User: The target is a HAD-superfamily hydrolase (subfamily IA, variant 1) from Halorhodospira.

Target sequence: MIRPPLRALTFDLDDTLWSVDDVLAAAEQTLHDYLRDAYPVVAERFDPDTMRQLRRELAAARPELTRNATTLRRATMAEIARSCGIDGAAAERFVEQTFAVFLEARQSRVAPFPEVLPALRDLAGRFRIGVITNGNADVYRTELGPYVHFVVRGVDIDIPKPEPEIFALACEHAGAPPGEVLHVGDDPDSDAAGALAAGMQAALICRYGPPEPSHGVPDCLMVPDMAALRRAILRSVDASVDADG

Starting minibinder: MPYYYSYFELRRIYRKLRAKARKAKDREKAERLLEEFKRLLETRDPNELIRVIEEFVRAIEELAAEPR

Folding the sequences together gives this model.
């Protein structure tokens, strides 16, 4: 149950407001198309599937890189350069060029789930709206941008969810104590458990069904989508006004 | 439990595969594959699962894509 008062809502992005798989697949294909033109030897050795697998292998071998999705992707491109004999300043240019291509494509390919925009529009009329993301999306470039009052990106500060410092910073931007901020995300650990541990309220968007009991289930509101979330928030706020009044 | 990006990603992948498996025509085969994925995830050795993850994803997606 959501507990009034609420002053602000914070939202995760990937898999909460849009499908991350579709966004990344399109961006990775755009990157590969760029490589076919600019670095054909690289494009013959690596395609989107093998680049993704290398990223996962690098994350497993060097877990410290997983703290920052930008760092991990840049490290992946550096490894690709090395394996293709691109060294020194040329490797640095390769990483900068290829990451910029990926990042631009990643920003331009966002398509929010259909119910997100109407729900966020309504909620922005009642609450400050923030974003807390571990990814590198720029929400202001999406149709959701007009309704977002502040953004905290883990990649900008090298502090990812569920670390308490990113939540504390977000509450600072919200101008509200943690207990009056509701964090909404799809991940039971980095979003829900992290926000609760930071003293915030939490809601879990269960787009692919609830967490497995054996994986730990956070003690928070669970809804299937943003339309259901909007209804739950507004019912709680309206019931609180009636009880007070 | 420690919160590492690769572990959270694998649990997220599991939930997505679970949703697809519920729609599979051969649900028994899809459920068996899903249980093996779950077993590997729950052994706390994500490196083993990472090495075979694309095989599991492909197999379940093919079962979910069969015509009705």
């Amino acid at each position: 149950m959501i507990r009034p008062p609420l002053r602000a809502l914070t939202f995760d992005l990937d898999d909460t407001l849009w499908s991350v798989d579709d966004v990344l697949a399109a961006a990775e294909q755009t990157l590969h198309d760029y490589l076919r033109d600019a670095y054909p030897v690289v494009a013959e050795r690596f395609d989107p599937d093998t680049m993704r697998q290398l990223r996962r292998e690098l994350a497993a071998a060097r877990p410290e890189l997983t703290r920052n999705a930008t760092t991990l992707r840049r490290a992946t491109m550096a490894e690709i350069a090395r394996s293709c004999g691109i060294d020194g300043a040329a490797a640095e240019r390769f990483v900068e060029q290829t990451f910029a291509v990926f990042l631009e494509a990643r920003q331009s390919r966002v398509a929010p789930f259909p119910e997100v925009l109407p729900a966020l529009r309504d909620l922005a009329g009642r609450f400050r709206i923030g974003v807390i993301t571990n990814g590198n999306a720029d929400v202001y470039r999406t149709e959701l941008g007009p309704y977002v009052h502040f953004v905290v990106r883990g990649v900008d500060i090298d502090i990812p969810k569920p670390e308490p410092e990113i939540f504390a910073l977000a509450c600072e931007h919200a101008g509200a104590p943690p207990g009056e901020v509701l964090h909404v995300g799809d991940d039971p650990d980095s979003d829900a458990a992290g926000a609760l541990a930071a003293g915030m309220q939490a809601a879990l968007i269960c787009r692919y069904g609830p967490p497995e009991p054996s994986h730990g289930v956070p003690d928070c509101l669970m809804v299937p989508d943003m339309a259901a979330l909007r209804r739950a928030i507004l019912r709680s706020v309206d019931a609180s006004v009636d009880a007070d009044g | 439990m420690p919160y590492y990006y690769s572990y959270f990603e694998l649990r997220r992948i599991y939930r997505k595969l679970r949703a697809k498996a519920r729609k599979a025509k051969d649900r028994e085969k899809a459920e068996r594959l899903l249980e093996e994925f779950k077993r590997l995830l729950e052994t706390r050795d994500p490196n083993e699962l990472i090495r075979v993850i694309e095989e599991f994803v492909r197999a379940i997606e093919e079962l979910a894509a069969e015509p009705r």

All structures and outcomes here are model predictions, untested by experiment.

The first step is S6G/E9P/E42M. Binder S6 grazes target T66, E9 forms a salt bridge with target R56, and E42 hydrogen-bonds to target S214 and H215. What happens?

Expert: The variant ranks lower and is dropped. G6 and P9 make no lasting contact, M42 merely rests against target H215, and the binder moves. Glycine and proline may destabilize helix 1, though no single substitution can be blamed.

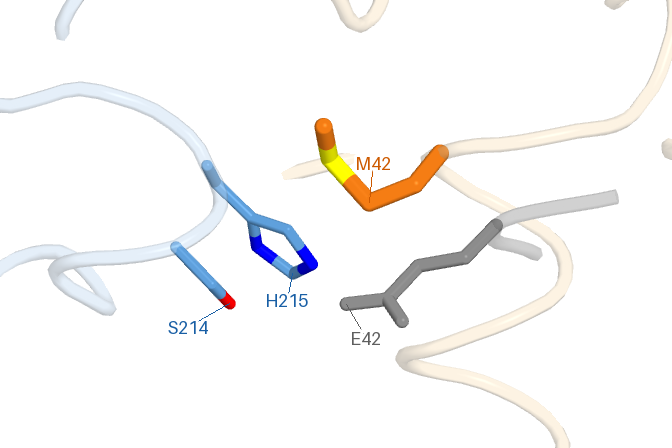
E42M beside target S214 and H215, with the old side chain gray, the new one orange and target residues blue. Throughout, dashed lines are the polar contacts of just the one model drawn; the text goes by what most predictions agree on, which may be fewer bonds.

User: What about Y3R/R11P/I13M? Binder Y3 has no stable contact, I13 brushes target R56, and R11 pairs with target D189 and hydrogen-bonds to the target's H215 backbone.

Expert: The combination is predicted to be neutral and is not kept. R3 stays free, M13 still brushes target R56, and P11 only skims target H215. The R11 salt bridge therefore seems dispensable here.

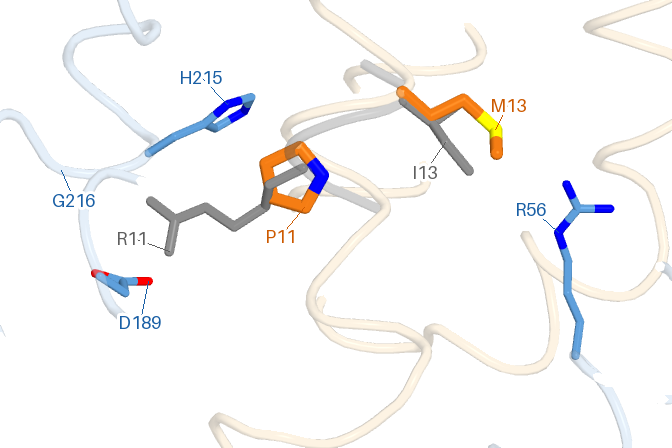
R11P and I13M with target R56, D189, H215 and G216.

User: And E31R, at a binder position in helix 2 with no regular target contact?

Expert: Computed binding is about the same, so the starting design stays. R31 finds no partner either, which probably explains why reversing the charge matters so little.

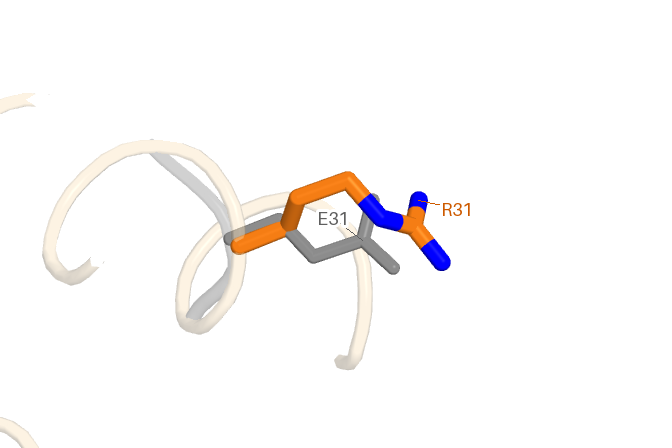
E31R, with no target residue close enough to show.

User: Next is K16R. Binder K16, in helix 1, forms salt bridges with target D15 and D21 and lies against target Y208.

Expert: Predicted binding is far weaker, and K16 stays. The model cannot place the variant reliably. Arginine keeps the charge, so shape may matter: its broad guanidinium group may not fit where lysine's compact amine reaches both aspartates.

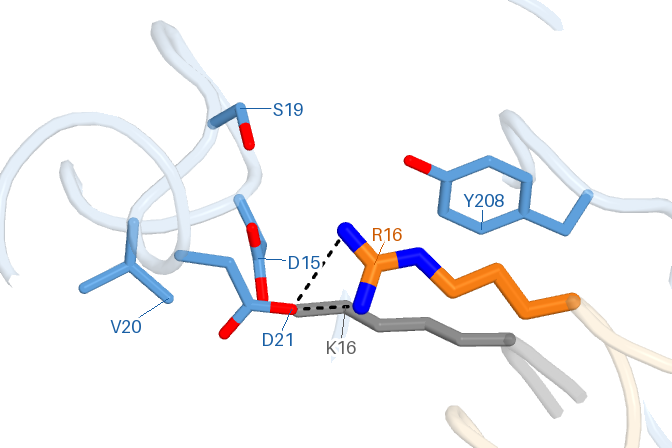
K16R with target D15, S19, V20, D21 and Y208.

User: How does E9V fare, given binder E9's salt bridge to target R56?

Expert: It ranks about level and is not adopted. V9 makes no lasting contact, while binder R15 gains a salt bridge to target D187. Either the original pair contributes little or the new one compensates.

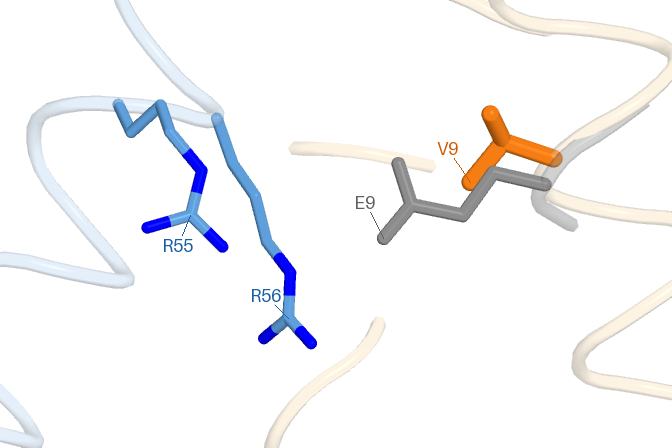
E9V near target R55 and R56.

User: What of I50F? Binder I50, in helix 3, leans on target R56, and its backbone hydrogen-bonds to target Q53.

Expert: The ranking hardly changes, so I50 remains. F50 still leans on target R56, without the hydrogen bond. Another hydrophobic side chain can apparently cover the nonpolar stem of that arginine.

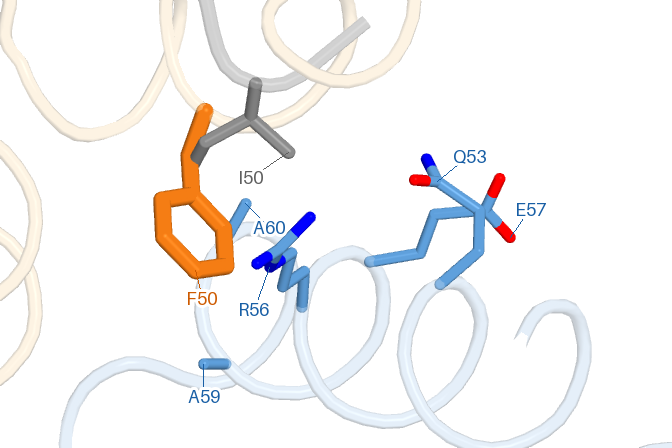
I50F with target Q53, R56, E57, A59 and A60.

User: Now F8E/N47S. Binder F8 sits against target D189 and S190, and N47 grazes target A60.

Expert: This is predicted to be beneficial and becomes the best design so far. S47 has no stable contact, and E8 lies near target D187, a like charge that would normally repel it. The binder repositions: its Y3 meets target Q53, R56 and E57, while its I50 loses contact. The new placement may help, but the contacts offer no clear explanation, and neither substitution is isolated.

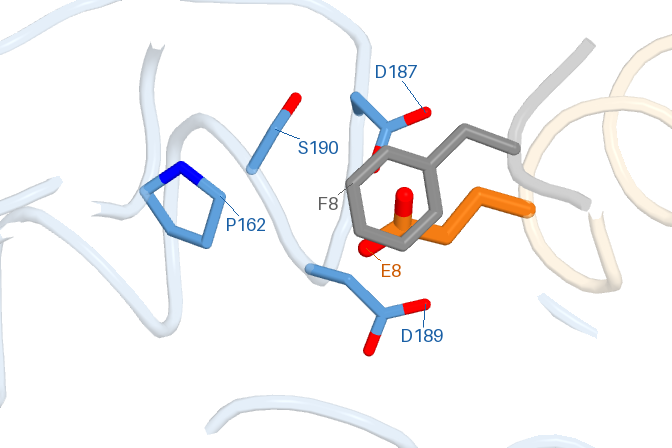
F8E with target P162, D187, D189 and S190.

User: On that design comes P2G/Y4E/E54P. Binder P2 skims target R56, E57 and A60. Y4 makes backbone hydrogen bonds with target R56 and contacts target A59, A60 and T66. E54 now has no regular partner.

Expert: Computed binding goes up, and all three are carried forward. G2 and E4 are free of the target, and P54 rests against target Q53. Binder Y3 gives up its recent contacts, while Y5 settles against target A59, T66 and L72. Seating that ring on a largely nonpolar patch may account for the gain.

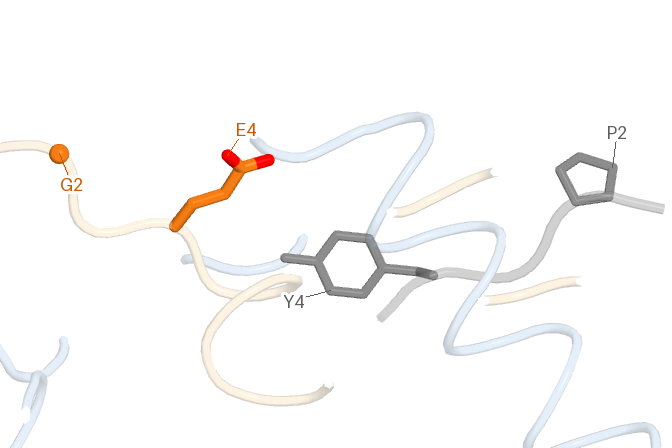
Y4E and P2G, with the old binder overlaid on the new pose and no target residue close enough to show.

User: And E4Y/E8K? Binder E4 has no steady partner, and E8 is near target D187.

Expert: By the model, this variant is much less likely to bind, so both glutamates stay. Y4 touches target A60 and K8 touches target D187, but the binder shifts and its Y5 leaves target A59, T66 and L72. Losing that patch may outweigh any benefit from placing opposite charges together.

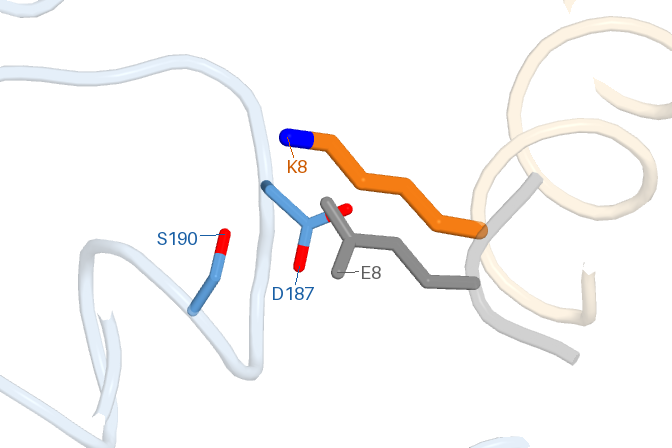
E8K beside target D187 and S190.

User: What does E42K/I50F do? Binder E42 hydrogen-bonds to target S214 and H215, and I50 is back against target Q53, R56 and E57.

Expert: It ranks far lower and is discarded, with no dependable binding geometry. I50F was neutral alone, which casts suspicion on E42K: lysine cannot accept hydrogen bonds as glutamate does. The surrounding design has changed since then, however, so this is uncertain.

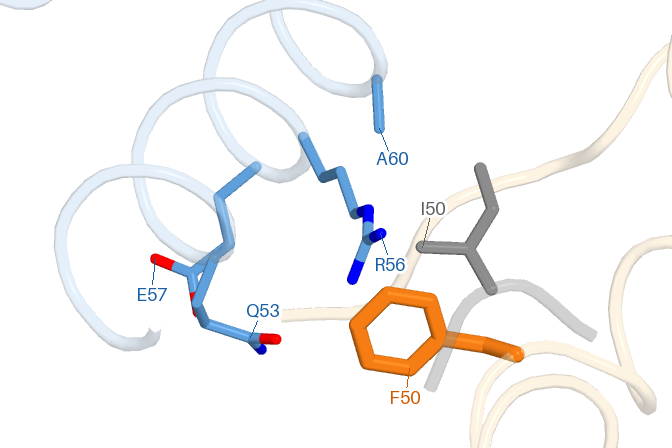
I50F among target Q53, R56, E57 and A60.

User: Consider K16Q/I50R/P54Q. Binder K16 bridges target D15 and D21, I50 contacts target Q53, R56 and E57, and P54 touches target Q53.

Expert: Computed binding falls sharply, and none is kept. The complex is too uncertain for contacts to be read. Q16 lacks the charge for the two aspartates, and R50 would put a positive charge by target R56; either could contribute.

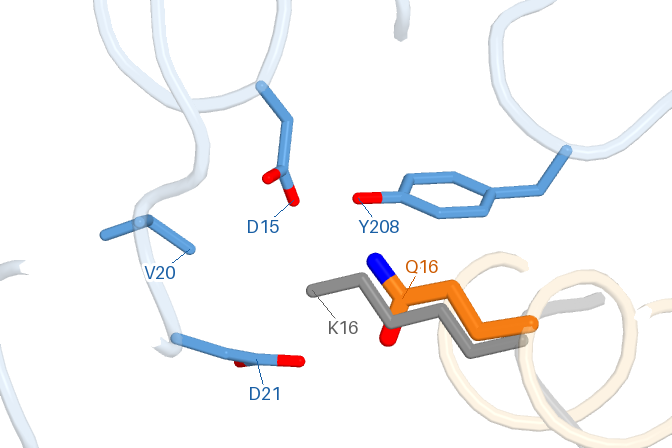
K16Q with target D15, V20, D21 and Y208, the variant overlaid on the earlier design's pose.

User: How about Y7P? Binder Y7, in helix 1, makes no consistent target contact.

Expert: It is predicted to be strongly deleterious, so Y7 stays. P7 makes no contact either, but the binder moves and its Y5 comes off target A59, T66 and L72. Proline lacks the backbone NH used in helical hydrogen bonding and may distort the stretch that positions Y5.

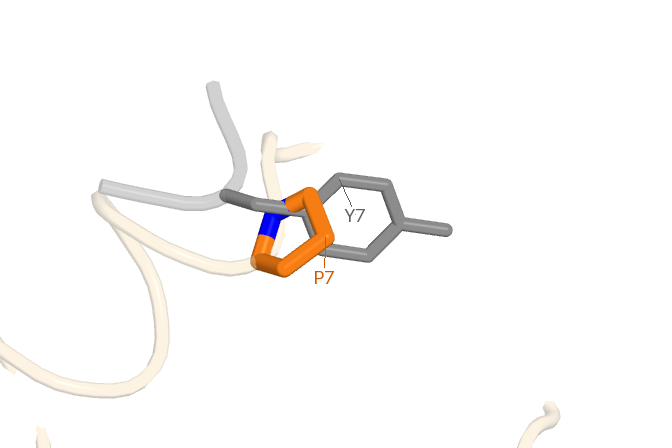
Y7P, with no target residue near enough to draw.

User: Then R11N/I13R/R15I. Binder R11 contacts target D189 and H215, I13 brushes target R56, and R15 lies against target P188.

Expert: Predicted binding is much weaker, and the variant is set aside. The model finds no convincing placement. An earlier variant tolerated losing R11, so the cause may be a new charge near target R56, the loss of R15, or the removal of two arginines facing an acidic surface.

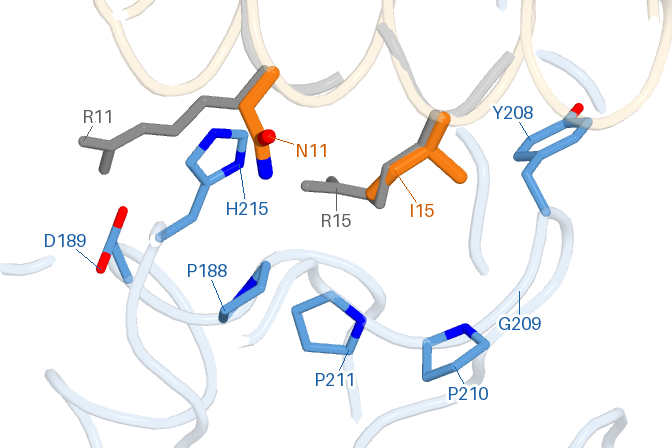
R15I and R11N with target P188, D189, Y208, G209, P210, P211 and H215, the variant overlaid on the earlier design's pose.

User: What about P46Y, where binder P46 in helix 3 has no lasting contact?

Expert: It ranks higher and is now the best design so far. Y46 only grazes target A60, and a few contacts elsewhere disappear, including binder R15 with target P188. The contacts do not explain the gain.

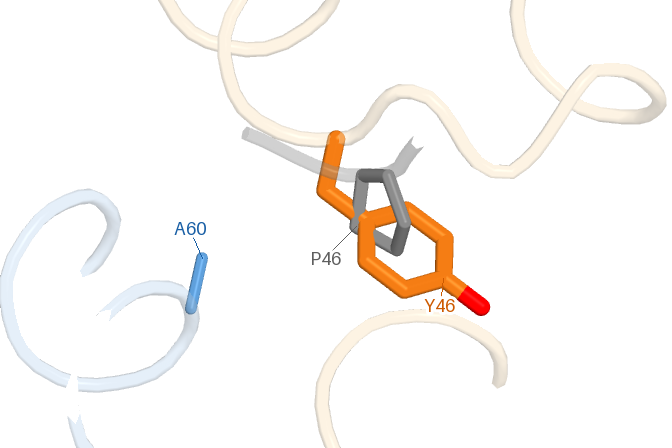
P46Y near target A60.

User: Next, I50Q. Binder I50 lies against target R56 and E57, with its backbone bonded to target Q53.

Expert: Computed binding drops steeply, so I50 is retained. Q50 holds no stable contact, the binder shifts, and its Y5 leaves target A59 and T66. Since phenylalanine was tolerated earlier, this position probably needs a hydrophobic side chain.

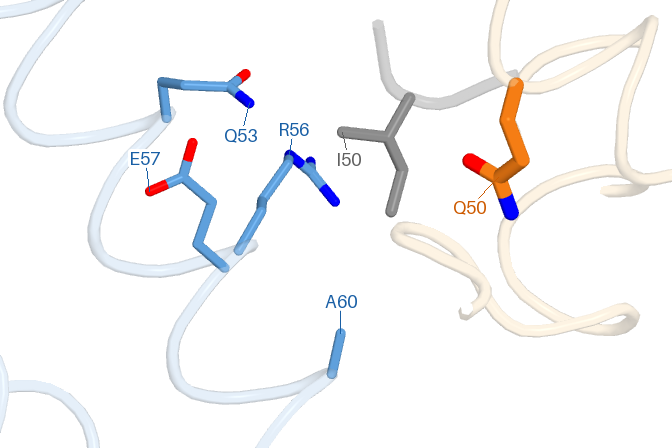
I50Q with target Q53, R56, E57 and A60.

User: And T43S? Binder T43, in helix 2, has no regular target contact.

Expert: The effect is predicted to be neutral, and T43 stays. S43 also has no partner, although binder E42 regains a hydrogen bond to target S214. Losing a methyl group here seems to matter little.

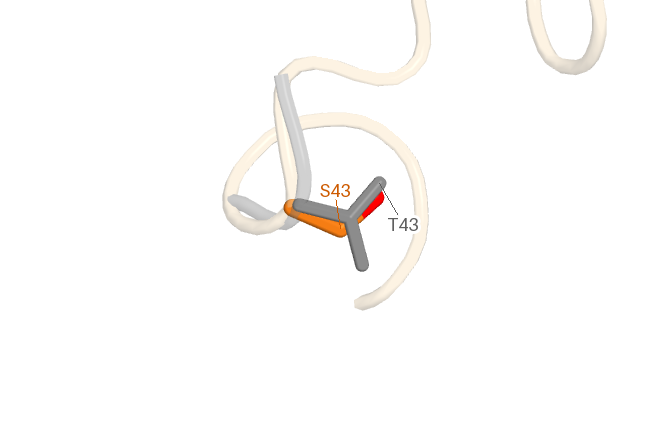
T43S, with no target residue in drawing range.

User: Which design is best overall, and what does this target want?

Expert: The best carries P2G/Y4E/F8E/P46Y/N47S/E54P. It ranks far above the start, with a confidently predicted interface.

Final sequence: MGYEYSYEELRRIYRKLRAKARKAKDREKAERLLEEFKRLLETRDYSELIRVIPEFVRAIEELAAEPR

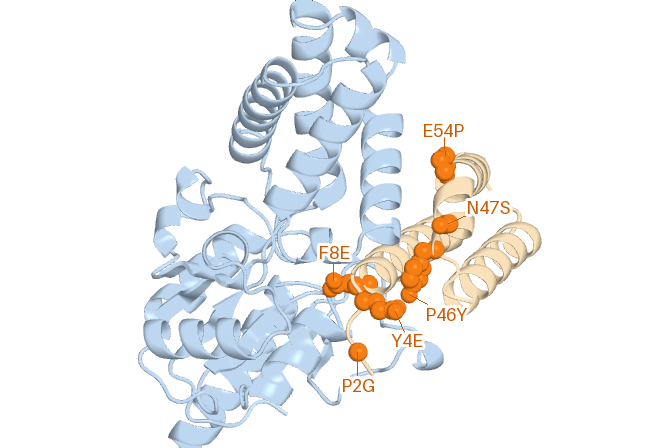
The final complex, with the target pale blue, the binder pale orange and side chains that differ from the start as orange spheres.

The predictions favor a helix that presents positive charges to the target's aspartates. Binder position 16 wants lysine, between target D15 and D21. Binder R12 pairs with target D15, D186 and D187, while Y14, R18 and K38 engage target E212, though these four were never varied.

They also favor binder Y5 seated on target A59, T66 and L72, an arrangement lost in several deleterious steps, and a hydrophobic residue at position 50 against target R56. Glutamate at binder position 8, finally hydrogen-bonded to target S190, and at 42, bonded to target H215, looks worth keeping, though neither was changed alone. Tyrosine is preferred to proline at 46, for unclear reasons.

Binder positions 9, 31 and 43 tolerate the single substitutions tried. The predictions argue against replacing K16, even with arginine, against a polar residue at 50, and against proline at 7.